# Fitting an antibody to a charged face of glutamate decarboxylase

A surface that mixes small hydrophobic side chains with charges of both signs poses a chemical problem: a binder must cover the nonpolar patch while giving nearby charged groups partners to replace the water they lose. Glutamate decarboxylase from Sulfobacillus presented such a surface to an antibody Fv. All structures here were computed, so every effect on binding should be read as a prediction rather than a measurement.

Target, possibly a single domain of the enzyme: MWTVVYIAPTKAIAERVQALLEQESFLVTLKIVELDENDRGTIEVQVPEGEAEEATELIAEHLGRLR

Starting antibody: VH: EVQLLESGPELVRLGASVKVSCKASGYTFTDDAMYWVKQSHGKSLEWIGYIDPSNDDTSYNQKFKGKATLTVDKSSSTAFMHLNSLTSEDSAVYYCARGKYDPYGLPTLDYWGQGTSVTVSS VL: DIVMTQAAPSVPVTPGESVSISCRSSKSLLTSSKFLFLYWFLQRPGQSPQLLIYRASNRASGVPDRFSGSGSGTAFTLRISKVEAEDVGVYYCMQSLQLPLTFGGGTKLDVK

Predicted structure:
Amino acid sequence: MWTVVYIAPTKAIAERVQALLEQESFLVTLKIVELDENDRGTIEVQVPEGEAEEATELIAEHLGRLR
Amino acid sequence: EVQLLESGPELVRLGASVKVSCKASGYTFTDDAMYWVKQSHGKSLEWIGYIDPSNDDTSYNQKFKGKATLTVDKSSSTAFMHLNSLTSEDSAVYYCARGKYDPYGLPTLDYWGQGTSVTVSS
Amino acid sequence: DIVMTQAAPSVPVTPGESVSISCRSSKSLLTSSKFLFLYWFLQRPGQSPQLLIYRASNRASGVPDRFSGSGSGTAFTLRISKVEAEDVGVYYCMQSLQLPLTFGGGTKLDVK
Repeated sequence: MWTVVYIAPTKAIAERVQALLEQESFLVTLKIVELDENDRGTIEVQVPEGEAEEATELIAEHLGRLR
Repeated sequence: EVQLLESGPELVRLGASVKVSCKASGYTFTDDAMYWVKQSHGKSLEWIGYIDPSNDDTSYNQKFKGKATLTVDKSSSTAFMHLNSLTSEDSAVYYCARGKYDPYGLPTLDYWGQGTSVTVSS
Repeated sequence: DIVMTQAAPSVPVTPGESVSISCRSSKSLLTSSKFLFLYWFLQRPGQSPQLLIYRASNRASGVPDRFSGSGSGTAFTLRISKVEAEDVGVYYCMQSLQLPLTFGGGTKLDVK
């Protein structure tokens, strides 16, 4: 099952988080919940449930660069 | 510990501009976005916009585009909101609020400044 | 824009009683992943707003456990058990699912 590990405010940030995770061999799905005409809104970054804790830790280590 | 200290009350003329400051302390200024909120007398709260101090990224409520400009000075840990072409509709209390990110990256608006009263007079 | 509606502009209460404050959104604030994009704030007289609840049910740091948030979808409730005199003020809900961020009109808690 897929689990949300990050909620990005833009498509660009969501893609940066996705790239970071995929570099470390995580499976990643982006789910767009809301986007306005400026690509701002709510995008869920999801990984398989069994990888969520490790993915969350990786994101936290790189948080400043991803925004 | 966390504190957001806003500049003092402003009495300004129609058509003038005002710059409100919000000095942050007690946390790393670049870690969290700064939100700005308007409260007109007797009315609810309206979101103006936010600025991310780490990269100067801004987002504005369309209602305030062209009216408000958000900036930061990282060296002084201070956020600024500039309001131009003031009218009586701009008379309000203006708050800054820290958008502390929770573990999922969502803002919480967990600390607010004390508010800056702006009064536009003819 | 998501419209946030607080139907009751005020609610009278006696200290020691419990009260509920309602908030409705014009669009569901629940994602398929079970996240709720709803917040509650208290603005005491003469003060700035104070965060009480985030993600519908999580208390902010320092908020007493007599405050609890519940609800899902488009309907949300803030419950205050055993109301104290210091709980006087205006309670606002807010959504963060969609920009612009929008607030409810407020519900004044009139503590006798």

Numbering ran sequentially along each chain. In the starting model, both antibody chains gathered around target I7 on a strand. The heavy chain held target loop residues R40 and R67, while the light chain met target K31, E34, T42, E44 and Q46. A script made each set of edits on the best sequence so far, called the working design.

## The strand face and its borders

Design 1 combined heavy-chain Y to F at position 50 with light-chain F to V at position 37. The tyrosine had hydrogen-bonded to target R40, and the phenylalanine had rested against target I7 and T42. The modelled interaction got weaker, and both edits were dropped. The complex could not be placed reliably, but losing either the hydroxyl or the ring's bulk could have been responsible.

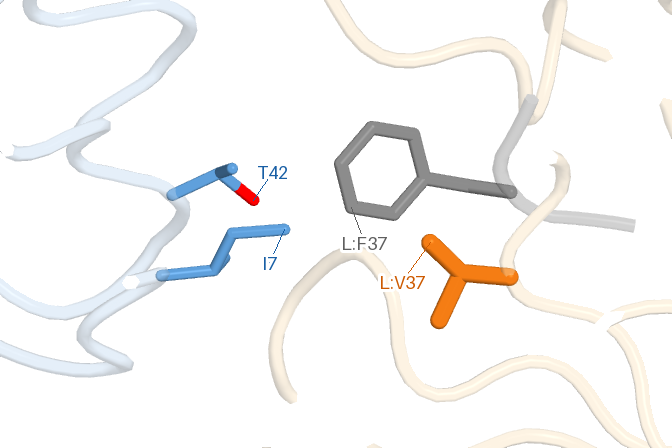
Light-chain F to V at position 37, with the old side chain in gray, the new one in orange, and target I7 and T42 in blue. Each close-up shows one of several predicted models, with close polar atoms joined by dashes; the text counts only contacts that most of the models share.

Design 2 made the light-chain edit L to V at position 29, which had no consistent contact with the target. It was predicted to be neutral and was not kept. Valine likewise found no partner, and a hydrogen bond from the heavy-chain T30 backbone to target R67 disappeared at no evident cost.

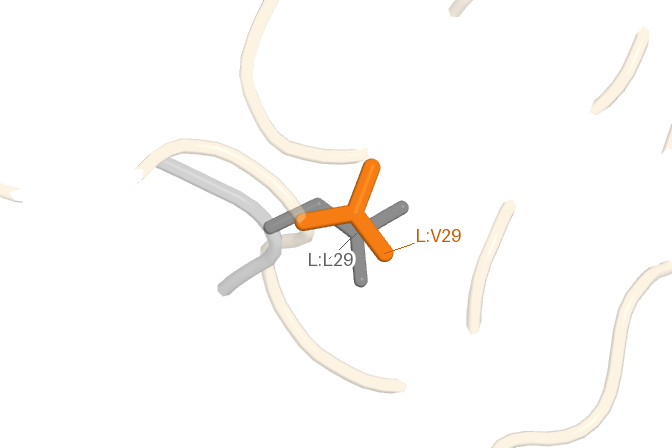
Light-chain L to V at position 29, with no target residue near enough to draw.

Design 3 paired heavy-chain G to M at position 105 with light-chain K to R at position 27. The glycine had grazed target Y6 and I7, and the lysine had formed a salt bridge with target E34. The pair was predicted to be deleterious and was discarded. No dependable arrangement emerged. Since arginine preserved the charge, crowding by methionine was a plausible cause, though it was not tested alone.

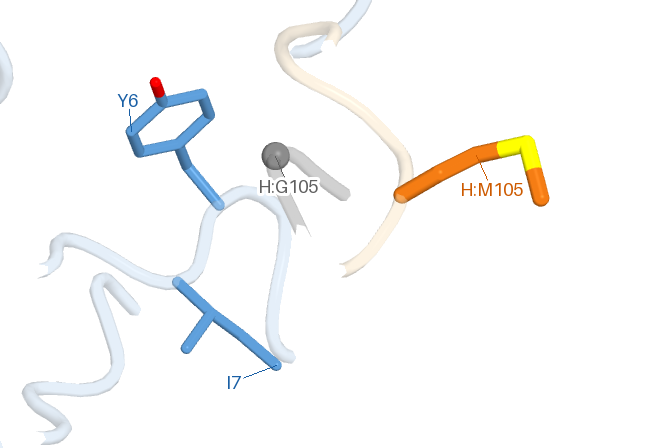
Heavy-chain G to M at position 105, laid onto the earlier design's pose beside target Y6 and I7.

Design 4 carried two heavy-chain edits, D to A at position 57 and Y to N at position 104. The aspartate had made a salt bridge with target R40, while the tyrosine had lain against target I7 and bonded to it backbone to backbone. The modelled interaction weakened, so the working design stood. The new contacts were uncertain, but the edits removed a complementary charge and a broad packing surface, either of which might have mattered.

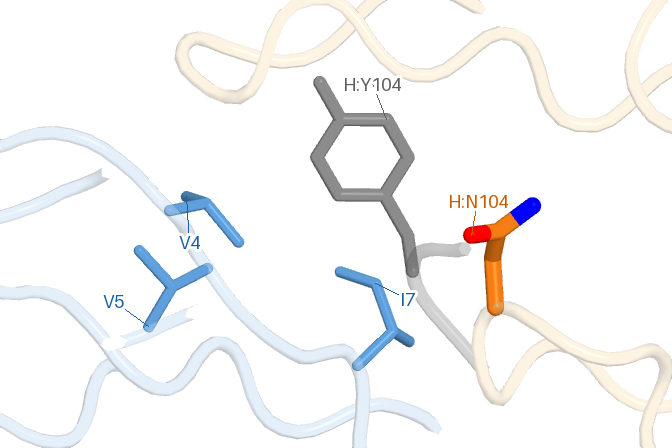
Heavy-chain Y to N at position 104, near target V4, V5 and I7.

Design 5 joined heavy-chain P to I at position 103 with light-chain S to D at position 32. The proline had brushed target V5, and the serine had hydrogen-bonded to target K31. The modelled interaction got stronger, and this became the working design. Isoleucine still only skimmed target V5, whereas aspartate formed a salt bridge with target K31. That charge pair was the likelier explanation, although replacing proline could also have relaxed the loop.

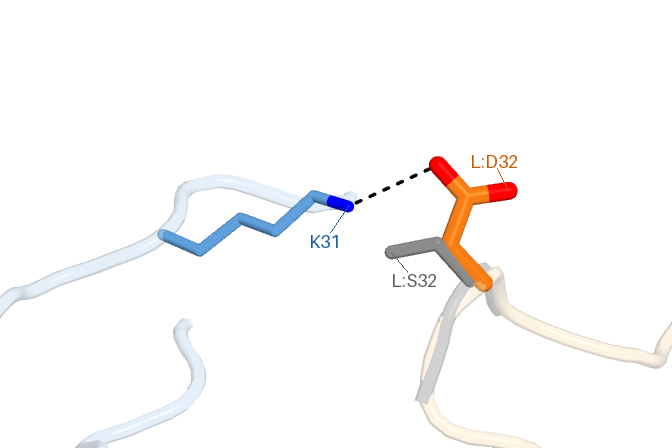
Light-chain S to D at position 32, beside target K31.

## The target's arginines and the third light-chain loop

Design 6 introduced heavy-chain Y to H at position 101 and light-chain L to Q at position 97. The tyrosine had leaned on target R67. The leucine had touched target E34, with its backbone hydrogen-bonded to target T42. Predicted to be strongly deleterious, the pair was rejected. Without a trustworthy model of the complex, a loss of nonpolar packing at either site remained conjecture.

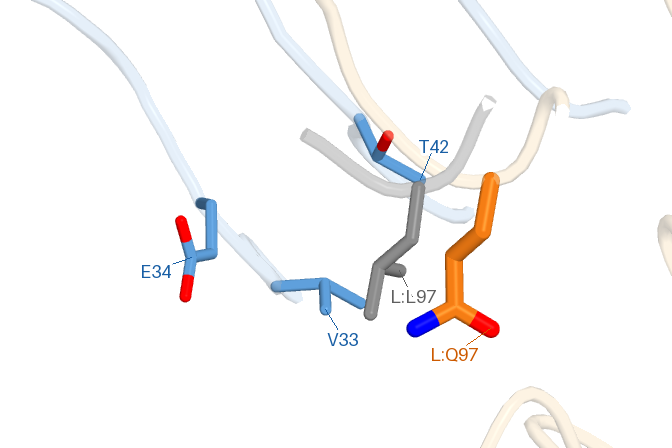
Light-chain L to Q at position 97, near target V33, E34 and T42.

Design 7 combined light-chain L to H at position 97, again beside target E34 and T42, with heavy-chain D to M at position 57, the salt-bridge partner of target R40. The modelled interaction became far weaker, and neither edit was retained. The binding geometry was unresolved. Each position had now figured in two setbacks, suggesting that the original residues were useful without isolating either.

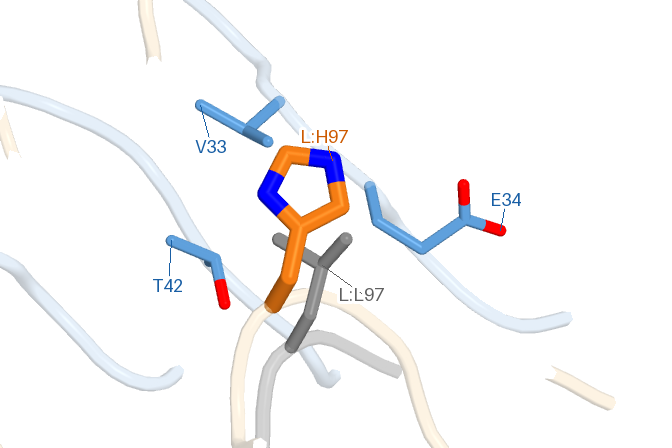
Light-chain L to H at position 97, with target V33, E34 and T42.

Design 8 made heavy-chain edits S to Q at position 54 and T to I at position 58. The serine had lacked a stable partner, and the threonine's backbone had hydrogen-bonded to target R40. The predicted effect was neutral, leaving the working design unchanged. Glutamine reached target R67 without evident gain, and isoleucine preserved the bond, as was reasonable for a contact made by the backbone.

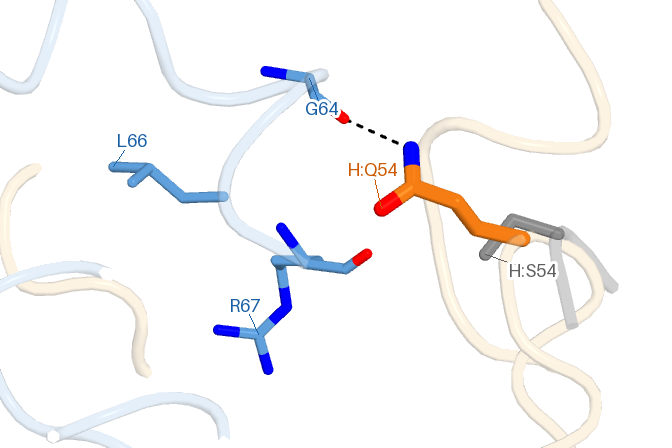
Heavy-chain S to Q at position 54, near target G64, L66 and R67.

Design 9 made one heavy-chain edit, Y to E at position 101, where the ring had lain against target R67. This was predicted to be beneficial and was carried forward. Glutamate formed a salt bridge with the same arginine, suggesting that an opposite charge suited it better than aromatic packing did.

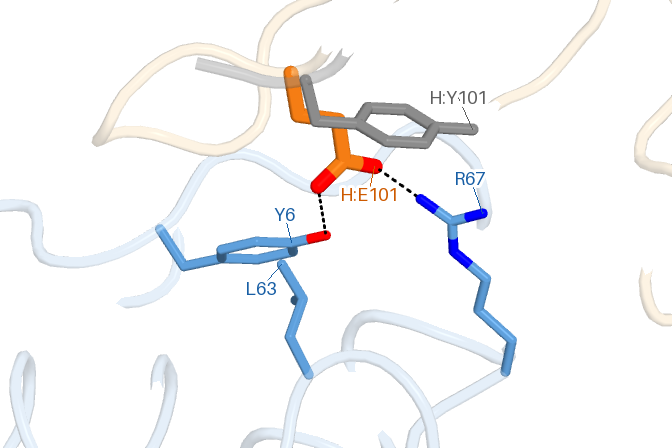
Heavy-chain Y to E at position 101, among target Y6, L63 and R67.

## The second loop of each chain

Design 10 tested light-chain A to G at position 56, which had no persistent target contact. The modelled interaction stayed about the same, and the edit was set aside. Glycine also stayed clear of the target. Elsewhere, light-chain L97 gained contact with target T42, while light-chain Q98 lost contact with target E34.

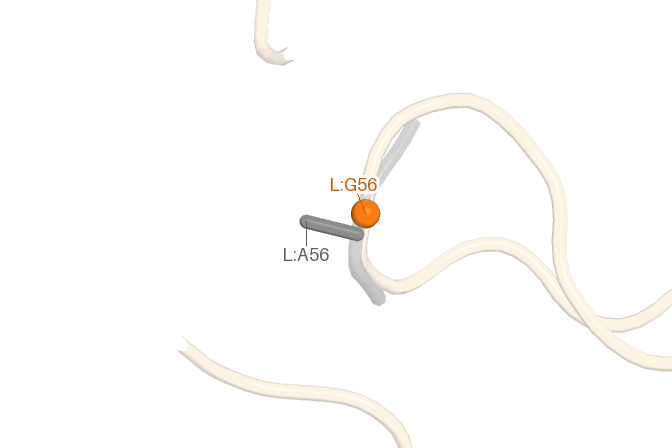
Light-chain A to G at position 56, with no target residue within drawing range.

Design 11 repeated light-chain A to G at position 56 and added heavy-chain S to L at position 54, where serine now lightly touched target R67. The modelled interaction strengthened, and both edits entered the working design. Leucine settled against target G64 and R67, and neighbouring heavy-chain N55 regained a hydrogen bond to that arginine's backbone. Because the glycine edit alone had been neutral, leucine probably supplied the gain. Its nonpolar branch may have fitted here better than the glutamine of design 8, though that comparison involved other differences.

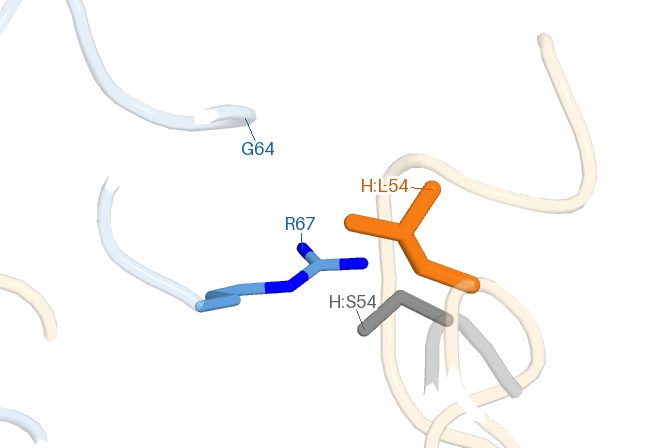
Heavy-chain S to L at position 54, beside target G64 and R67.

## Around target I7 and R40

Design 12 made heavy-chain edits Y to S at position 50 and G to P at position 105. The tyrosine had hydrogen-bonded to target R40, and the glycine had sat at the edge of target Y6 and I7. The combination was predicted to be severely deleterious and was dropped. No reliable complex was obtained. Serine may have been too short to reach the arginine, or proline may have distorted its loop.

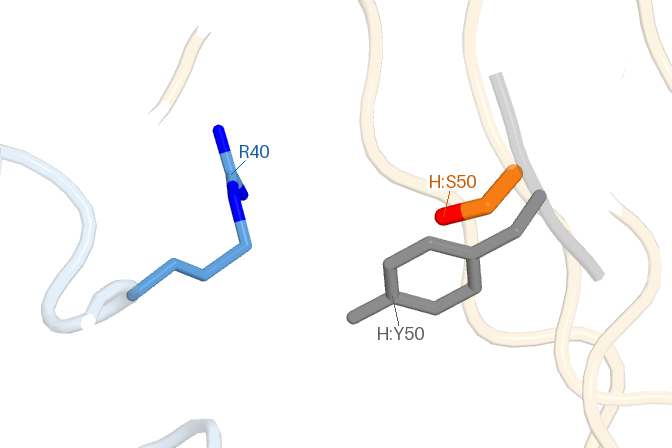
Heavy-chain Y to S at position 50, near target R40.

Design 13 carried light-chain edits F to I at position 35 and L to H at position 101. The phenylalanine had covered target V4 and I7, while the leucine had made no lasting contact. A stronger modelled interaction made this the working design. Isoleucine kept both hydrophobic partners, and histidine acquired none. Light-chain S33 gained a hydrogen bond to target Q46, and light-chain Q98 again touched target E34. The loops may have settled more favorably, but neither edit could be credited alone.

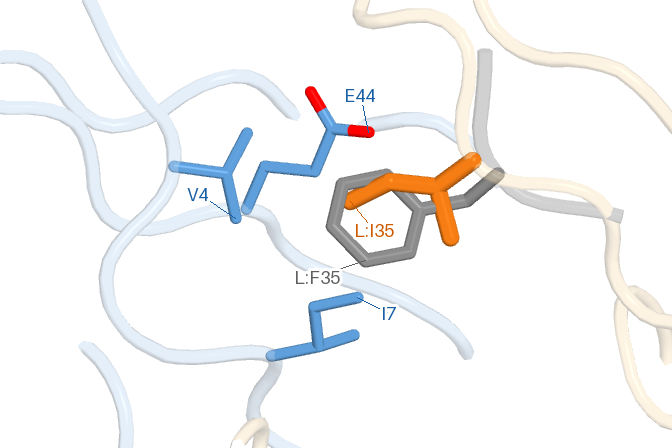
Light-chain F to I at position 35, with target V4, I7 and E44.

Design 14 made the heavy-chain edit S to R at position 59, where serine had nestled against target R40. The modelled interaction got much weaker, and the edit was rejected. The new arginine put a positive charge beside target R40, which lost its contacts with heavy-chain Y50 and light-chain L99. Repulsion and crowding probably both contributed.

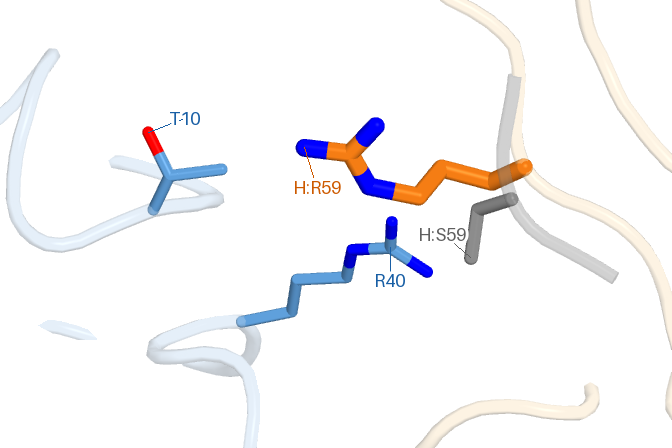
Heavy-chain S to R at position 59, near target T10 and R40.

Design 15 combined light-chain edits F to S at position 37 and L to H at position 97. Both old residues had touched target T42, with the phenylalanine also meeting target I7 and the leucine target E34. The pair was predicted to be highly deleterious and was not kept. Serine lost the ring's contacts, while histidine shifted to target V33 but retained the backbone bond to target T42. Reduced nonpolar packing was a likely cause, consistent with the earlier designs at both positions.

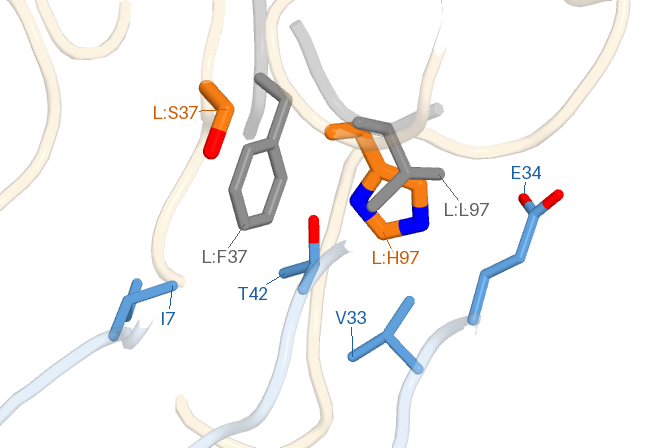
Light-chain L to H at position 97 and F to S at position 37, with target I7, V33, E34 and T42.

Design 16 paired heavy-chain S to E at position 59, against target R40, with light-chain K to R at position 27, the salt-bridge partner of target E34. The modelled interaction weakened, and the working design stayed. Arginine preserved its bridge. Glutamate formed one with target R40 but also approached the negative target D36, so repulsion or bulk may have outweighed the gain. The light-chain edit, shared with design 3, could not be excluded as a cause.

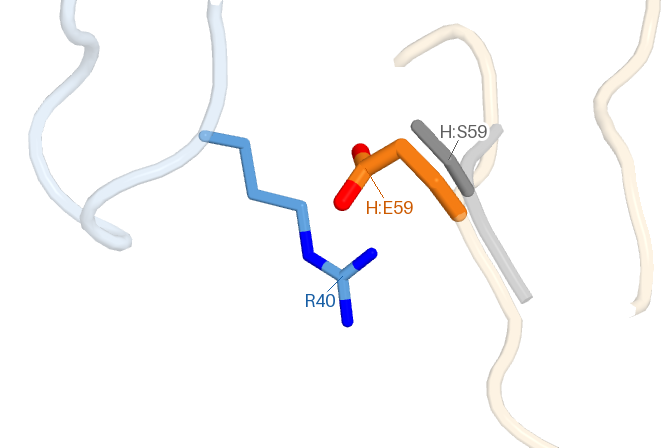
Heavy-chain S to E at position 59, beside target R40.

## The whole interface

Design 13 was the best overall, with a modelled interaction far stronger than at the start. It carried heavy-chain L54, E101 and I103, and light-chain D32, I35, G56 and H101.

Final sequence: VH: EVQLLESGPELVRLGASVKVSCKASGYTFTDDAMYWVKQSHGKSLEWIGYIDPLNDDTSYNQKFKGKATLTVDKSSSTAFMHLNSLTSEDSAVYYCARGKEDIYGLPTLDYWGQGTSVTVSS VL: DIVMTQAAPSVPVTPGESVSISCRSSKSLLTDSKILFLYWFLQRPGQSPQLLIYRGSNRASGVPDRFSGSGSGTAFTLRISKVEAEDVGVYYCMQSLQLPHTFGGGTKLDVK

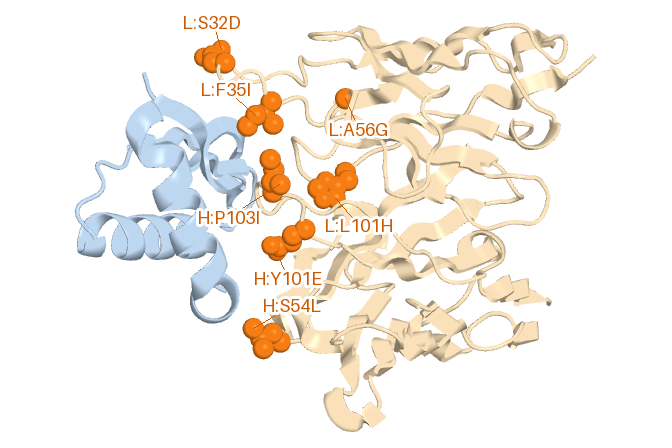
The final complex, with the target in pale blue, the antibody in pale orange, and side chains that differ from the start as orange spheres.

The predictions favored hydrophobic cover over target V4, I7 and T42, supplied by heavy-chain Y104 and L106 and light-chain I35, F37 and L97. Beside this patch, they favored complementary polar groups: light-chain D32 for target K31, light-chain K27 for target E34, and light-chain T31 and S33 for target E44.

Target R67 was best served by nonpolar heavy-chain L54, backbone hydrogen bonds and nearby acid. Heavy-chain E101 was predicted to help, although the final model assigned the salt bridge to heavy-chain D52. Around target R40, the favored arrangement kept heavy-chain Y50, acidic D57 and small S59.

The predictions disfavored long, charged residues at heavy-chain position 59. On the less direct evidence of paired edits, they also argued against replacing heavy-chain G105, shrinking light-chain F37, making light-chain L97 polar, or stripping target R40 of its partners.